# Shaping a minibinder against MtrR

Target, the HTH-type transcriptional regulator MtrR from Clostridia: MPKDKHASRARIVMAARKEFLEKGFEKASMRTIAQAAGMTSAGLYRHFADKEAMFSALVEPLMEELQEMCSAMEARNYGFLEKGTLDEMWDGEAELVYLLPLVYRYFEEFRLLLCCSSGTRYGNFIHDFVTLEQEKTMEFLAAARQKGWETKEIDPRELHLLLSAYTSAFFEIVIHKFTKEEAEHYLSTFRKFFYPGWRAIFKCTPGS

Starting minibinder, 69 residues: MKTPKEEIKEAAKKAKKILKKYPDLDLVGGINDDFTEDEKLAVAIYDKLYNRYPFYFFYHFKKLIKEED

Here is the predicted structure of the unmutated complex.
Amino acid sequence: MPKDKHASRARIVMAARKEFLEKGFEKASMRTIAQAAGMTSAGLYRHFADKEAMFSALVEPLMEELQEMCSAMEARNYGFLEKGTLDEMWDGEAELVYLLPLVYRYFEEFRLLLCCSSGTRYGNFIHDFVTLEQEKTMEFLAAARQKGWETKEIDPRELHLLLSAYTSAFFEIVIHKFTKEEAEHYLSTFRKFFYPGWRAIFKCTPGS
Amino acid sequence: MKTPKEEIKEAAKKAKKILKKYPDLDLVGGINDDFTEDEKLAVAIYDKLYNRYPFYFFYHFKKLIKEED
């Protein structure tokens, strides 16, 4: 049957998800995954080169949508800059409108990345995510200055640390298994705590 | 010395050529002994950079792969 390979891959992915969520990557057993998928270990290796390849396959859909979401949010911010309405950027609810739906659509995959990924390339996901956000923030501030906005200089090392704290605080909704309703309430408080600080640090006021 | 962005641009250019020839190639699946040399090269480049710059690489590489030349 021409679809046997896809059905086998789907069974493997389902079994691997359960094992990785229960044991974490390092303790997950290829034999247990094979047994749950109804095949031999040799059968698994025909679909996936190794254990990390299976883990990567599980989180890849989230990584794709997260990349697209981050790109869309960046484009939105540059839209405010192009319109000369940068102050409206601070009024946005991007975490609630874009990130929160993604978190609850891919909740298990976020649990894998944040809680189950030790021993994989994803083991420092928050640090890696913050590295990108720091680069994007520095580039955005430079673009704003070129357009005549007054921004404050910030030590890149201090920016990294503050973005790390901010990003870690966001992802507590995953670590503590908040319901979507609990997360919505928390993120409202989160914005009240962080956004005045970001405004004070970056300034982003019209220049002379 | 090349910046991470420059390395990723070069890798994306090479990978685009190979992915036109092998559109179903799974870059995250690891190297398979049954792969052609071109397929092995694409996976090896991807894997090297992905291990070095995980989400940073993923973000920029996927963006560049989607761009038209």

The site is mostly helical. The target's Met63, Leu66, Phe125, Phe129 and Leu132 form a hydrophobic patch bordered by acidic residues, and a nearby target loop presents Arg121 and Tyr122. The binder lays helix 3 across the patch and helix 2 beside the loop. All structures and outcomes here are computed, and only experiments could confirm them.

## Helices 2 and 3 against the target

Problem: What does serine in place of the binder's Tyr59 do?

Solution: It ranks worse than the start, which remains the current lead. On helix 3, Tyr59 touches the target's Gln67, Cys70, Ser71 and Leu132 and hydrogen-bonds to Glu74. The variant has no reliable modelled placement, and serine is probably too short to span those partners.

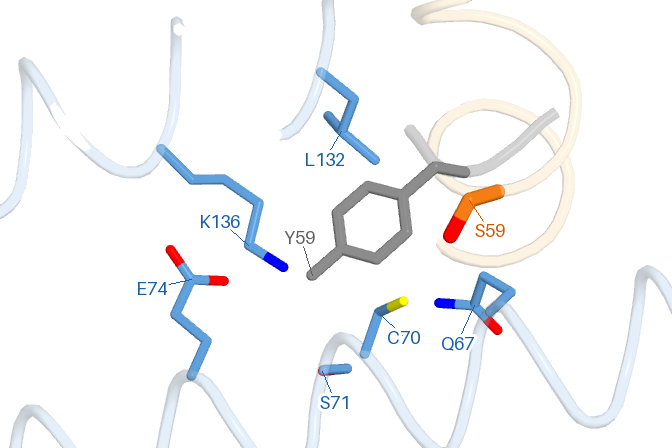
Serine in place of Tyr59, overlaid on the earlier pose near target Gln67, Glu74 and Leu132, with the old side chain gray, the new orange and target residues blue. Only one of the repeated predictions is pictured each time, with dashes for its possible hydrogen bonds; some don't hold up in repeat predictions, and the text doesn't count them.

Problem: How does the binder fare with arginine in place of Asn51 and tyrosine in place of Phe58?

Solution: It ranks better and becomes the current lead. On helix 2, position 51 trades a hydrogen bond to the target's Arg121 for a salt bridge to Glu52, although Arg121's like charge stays close. Binder Tyr58 keeps the ring's contacts with target Glu60, Met63, Glu64 and Gln67, adding hydrogen bonds to Glu60 and the Glu64 backbone. Either edit, or both, could explain the gain.

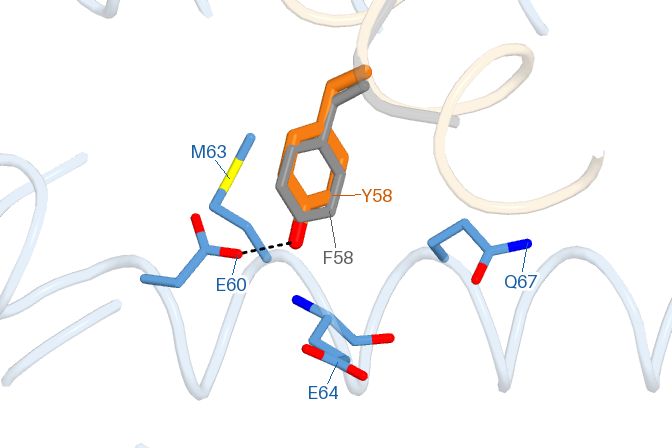
Tyrosine in place of Phe58, beside target Glu60, Met63, Glu64 and Gln67.

Problem: What about tryptophan in place of Asp47 with isoleucine in place of Tyr58?

Solution: The pair is predicted to be very harmful and is dropped. No dependable pose emerges. Tryptophan cannot reproduce the aspartate's salt bridge to target Arg121, and isoleucine lacks tyrosine's ring and hydroxyl, so both may contribute.

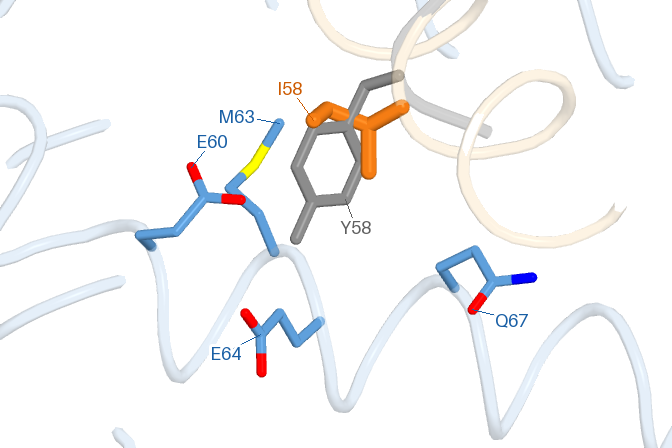
Isoleucine in place of Tyr58, near target Glu60, Met63, Glu64 and Gln67.

Problem: What follows from asparagine in place of Arg51 and phenylalanine in place of His60?

Solution: This round ranks far worse than the current lead, and its pose is uncertain. Asparagine gives up the salt bridge to target Glu52. The binder's His60 rests on target Leu132 and hydrogen-bonds to Glu135, a bond phenylalanine cannot make. The two effects are not separated.

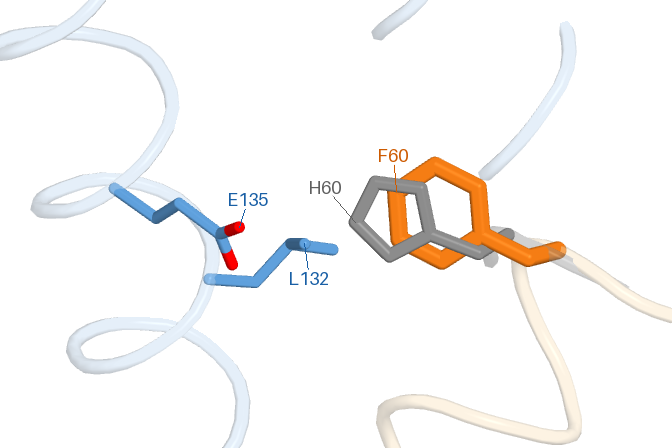
Phenylalanine in place of His60, with target Leu132 and Glu135.

Problem: How does the complex respond to glutamate in place of Asp47 and arginine in place of Phe55?

Solution: The edits are predicted to destabilize it greatly, and neither is kept. The binder's Phe55 sits among the target's Met63, Leu66, Phe125, Phe129 and Leu132, where burying a charge is probably costly. The longer glutamate might also fit target Arg121 poorly, but there is no trustworthy pose to check.

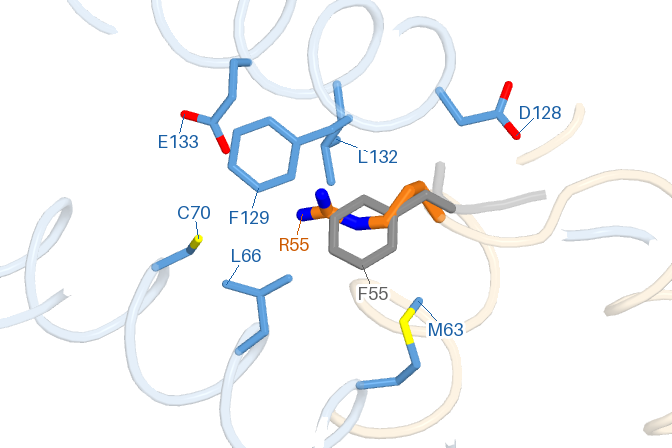
Arginine in place of Phe55, among target Met63, Leu66, Phe129 and Leu132.

Problem: What is the effect of glutamate in place of Arg51 alone?

Solution: It is expected to reduce affinity sharply, so arginine stays. The binder's placement becomes unclear. Repulsion from target Glu52, the former salt-bridge partner, plausibly outweighs any attraction to Arg121.

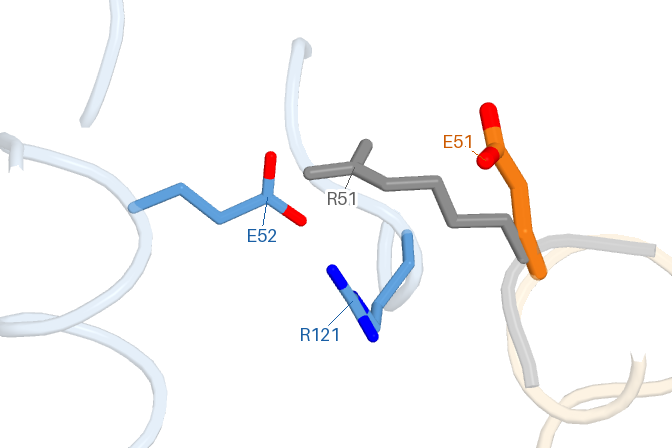
Glutamate in place of Arg51, near target Glu52 and Arg121.

## Around the rim of the site

Problem: Where does threonine in place of Val28 rank?

Solution: It ranks worse, and valine is retained. From a binder loop, valine leans on the target's Ser56 and Glu60, whereas the more polar threonine only grazes Glu60. The binder's Asp26 also loses its salt bridge to target Arg9. New hydrogen bonds from the backbone of binder Phe55 and Tyr56 to target Asp128 apparently do not compensate.

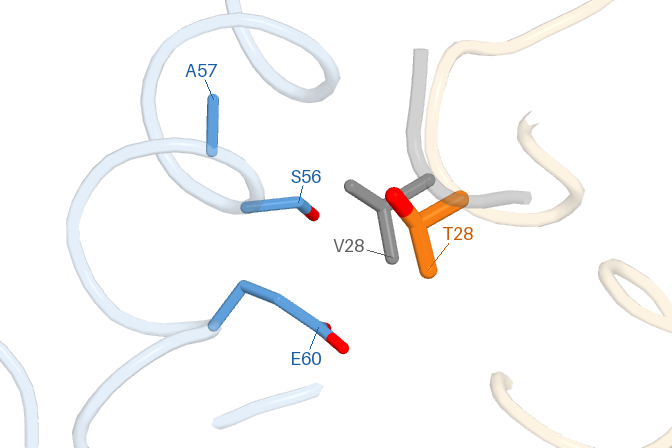
Threonine in place of Val28, beside target Ser56, Ala57 and Glu60.

Problem: What happens with glutamate in place of Tyr50?

Solution: The edit is predicted to be harmful and is set aside. The helix 2 tyrosine lies against the target's Arg121 and Tyr122. The variant has no settled pose, but the result suggests that a ring suits this loop better than another negative charge.

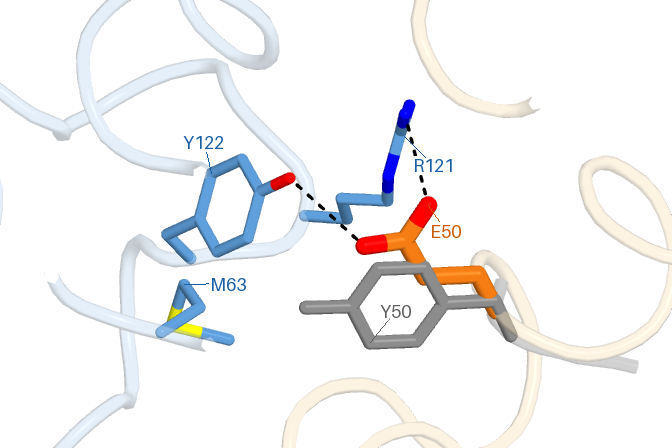
Glutamate in place of Tyr50, with target Met63, Arg121 and Tyr122.

Problem: How about methionine in place of Tyr50 with leucine in place of Lys62?

Solution: Together they rank far worse than the current lead and yield no reliable pose. Methionine removes the ring beside the target loop, while leucine removes a lysine that pairs with target Glu60 and touches Gln67. Either loss could matter.

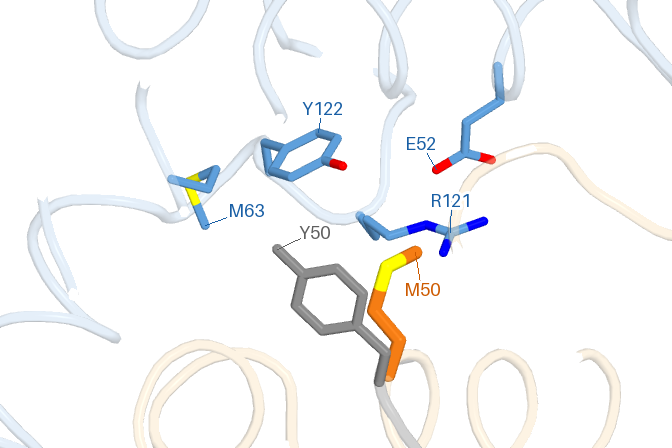
Methionine in place of Tyr50, overlaid on the earlier pose near target Arg121 and Tyr122.

Problem: What comes of lysine in place of the binder's Arg52?

Solution: It is predicted to be helpful and joins the current lead. Neither side chain holds a steady target contact from this helix 2 position. Elsewhere, binder Lys62 gains a salt bridge to target Glu64, while binder Asp26 and His60 lose contacts with target Arg9 and Leu132, respectively. These mixed shifts do not clearly explain the gain.

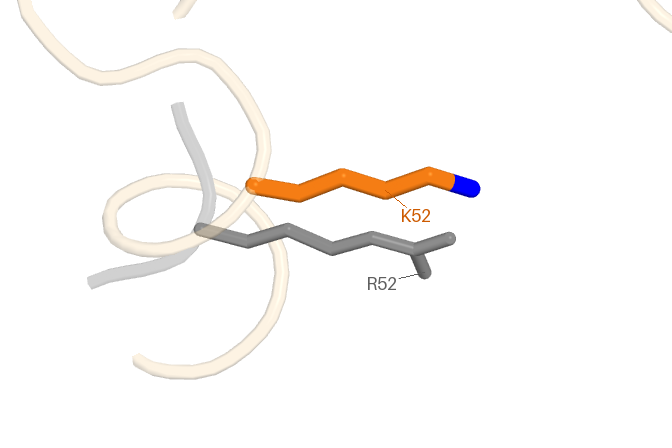
Lysine in place of Arg52, with no target residue close enough to draw.

## The aromatic face and its neighbors

Problem: How do leucine in place of Tyr58 and histidine in place of Tyr59 compare with the current lead?

Solution: They rank far worse, so both tyrosines stay. Leucine touches only target Met63, histidine reaches only Gln67 and Leu132, and the tyrosines' hydrogen bonds vanish. The binder's Lys63 and Lys66 also lose bonds to target Glu74 and Gln67, respectively. A new hydrogen bond from binder Tyr50 to target Glu60 seems too little to offset this.

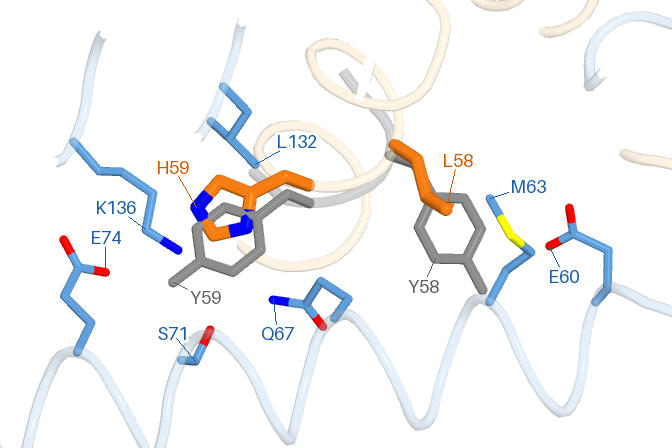
Leucine in place of Tyr58 and histidine in place of Tyr59, near target Met63, Gln67, Glu74 and Leu132.

Problem: What results from histidine in place of Tyr56 and glutamate in place of Tyr59?

Solution: The pair is expected to reduce affinity greatly and is not carried forward. Binder Tyr56 covers target Leu132 and Glu135, which a smaller ring may do less well. Glutamate at 59 could repel target Glu74. With the pose unresolved, both reasons are tentative.

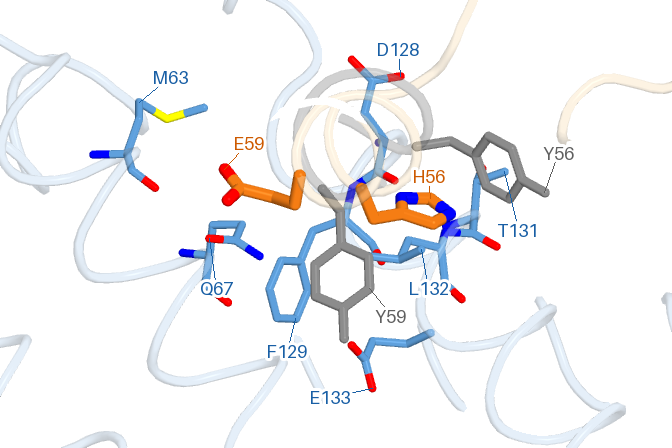
Histidine in place of Tyr56 and glutamate in place of Tyr59, overlaid on the earlier pose near target Gln67, Thr131 and Leu132.

Problem: What does phenylalanine in place of Asp47 do on its own?

Solution: It is predicted to destabilize the complex severely, and aspartate remains. No convincing pose forms. A neutral ring cannot make the salt bridge to target Arg121, and its bulk may also fit badly.

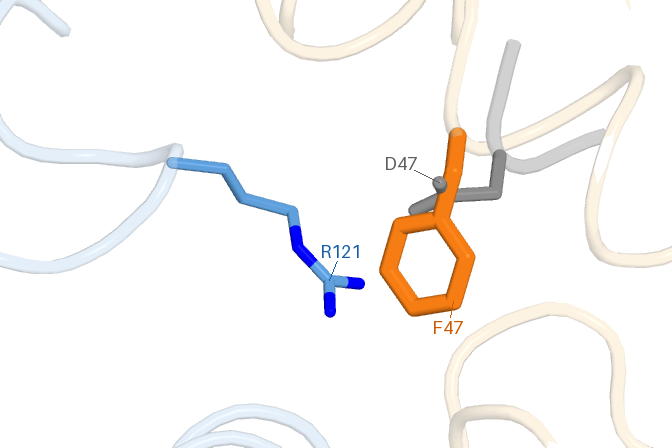
Phenylalanine in place of Asp47, beside target Arg121.

Problem: How does glycine in place of Pro54 fare?

Solution: It is predicted to stabilize the complex and enters the current lead. In the loop before helix 3, proline rests on target Asp128, while glycine only brushes Asp128 and Arg121. Binder Phe55 exchanges contact with target Asp128 for Cys70 and Phe125, and binder Lys5 settles against target Glu135. Binder Tyr58 loses its hold on target Glu60. A more flexible loop may let helix 3 sit better on the hydrophobic patch.

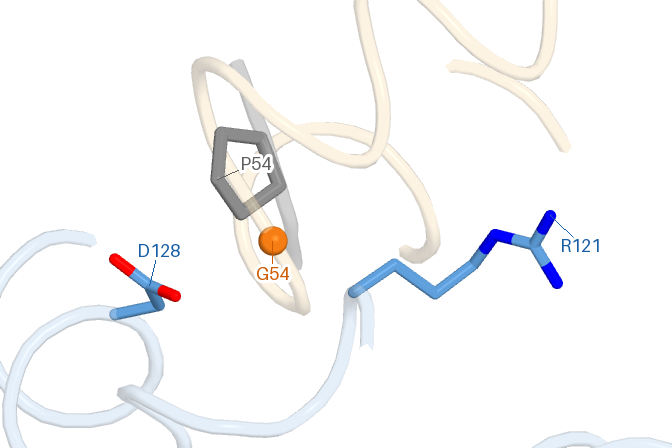
Glycine in place of Pro54, near target Arg121 and Asp128.

## Behind the contact surface

Problem: What is predicted for glutamate in place of Asp38?

Solution: It ranks about the same, leaving the current lead unchanged. This helix 2 position keeps its charge and has no lasting target contact either way.

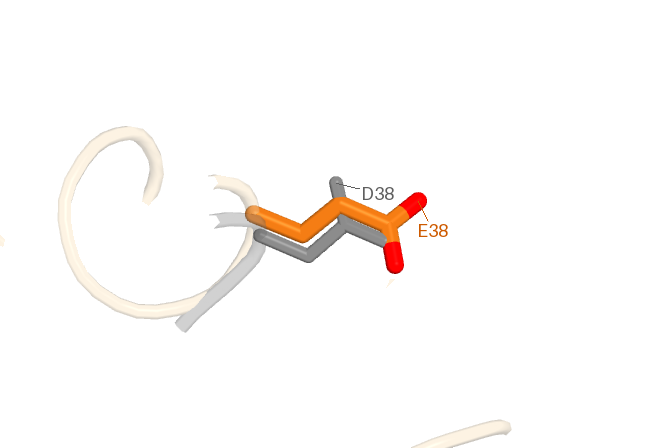
Glutamate in place of Asp38, with no target residue near enough to show.

Problem: What about glutamate in place of Asp34 with lysine in place of Ala44?

Solution: The pair is predicted to be harmless but no help, and is not kept. Neither the binder's loop position 34 nor its helix 2 position 44 steadily touches the target before or after, which probably explains the result.

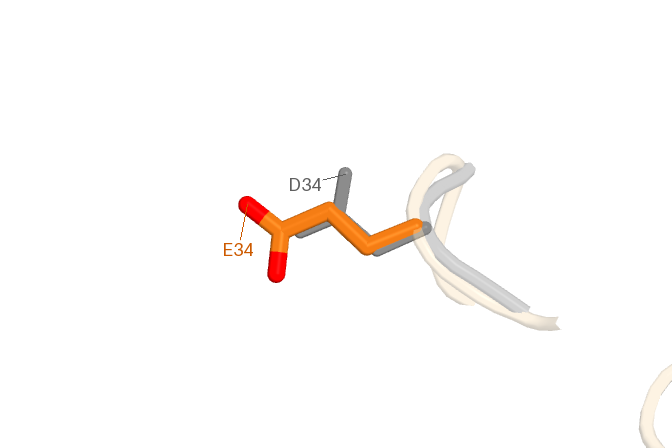
Glutamate in place of Asp34, with no target residue within drawing range.

## The whole interface

The best design ranks far better than the start, with a confidently predicted interface. It carries arginine in place of Asn51, lysine in place of Arg52, glycine in place of Pro54 and tyrosine in place of Phe58.

Final sequence: MKTPKEEIKEAAKKAKKILKKYPDLDLVGGINDDFTEDEKLAVAIYDKLYRKYGFYFYYHFKKLIKEED

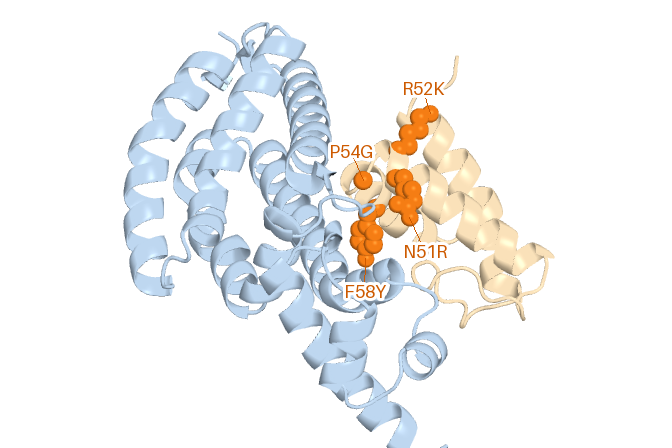
The final complex, with the target pale blue, the binder pale orange and side chains that differ from the start as orange spheres.

The predictions favor an aromatic face on binder helix 3. Phe55 fills the hydrophobic patch, while Tyr56, Tyr58, Tyr59 and His60 combine packing with hydrogen bonds at its edge. Around that face they favor complementary charges: binder Asp47 for target Arg121, binder Arg51 for target Glu52, and binder lysines 5, 63 and 66 for the acidic border. They also prefer valine at binder position 28, tyrosine at 50, lysine at 52 and glycine at 54, the last two probably for indirect reasons.

On the binder, the predictions disfavor a bulky ring at 47, glutamate at 50 or 51, threonine at 28 and serine at 59. Arginine at 55 and aliphatic side chains at 58 also look unfavorable, although that evidence comes only from paired edits.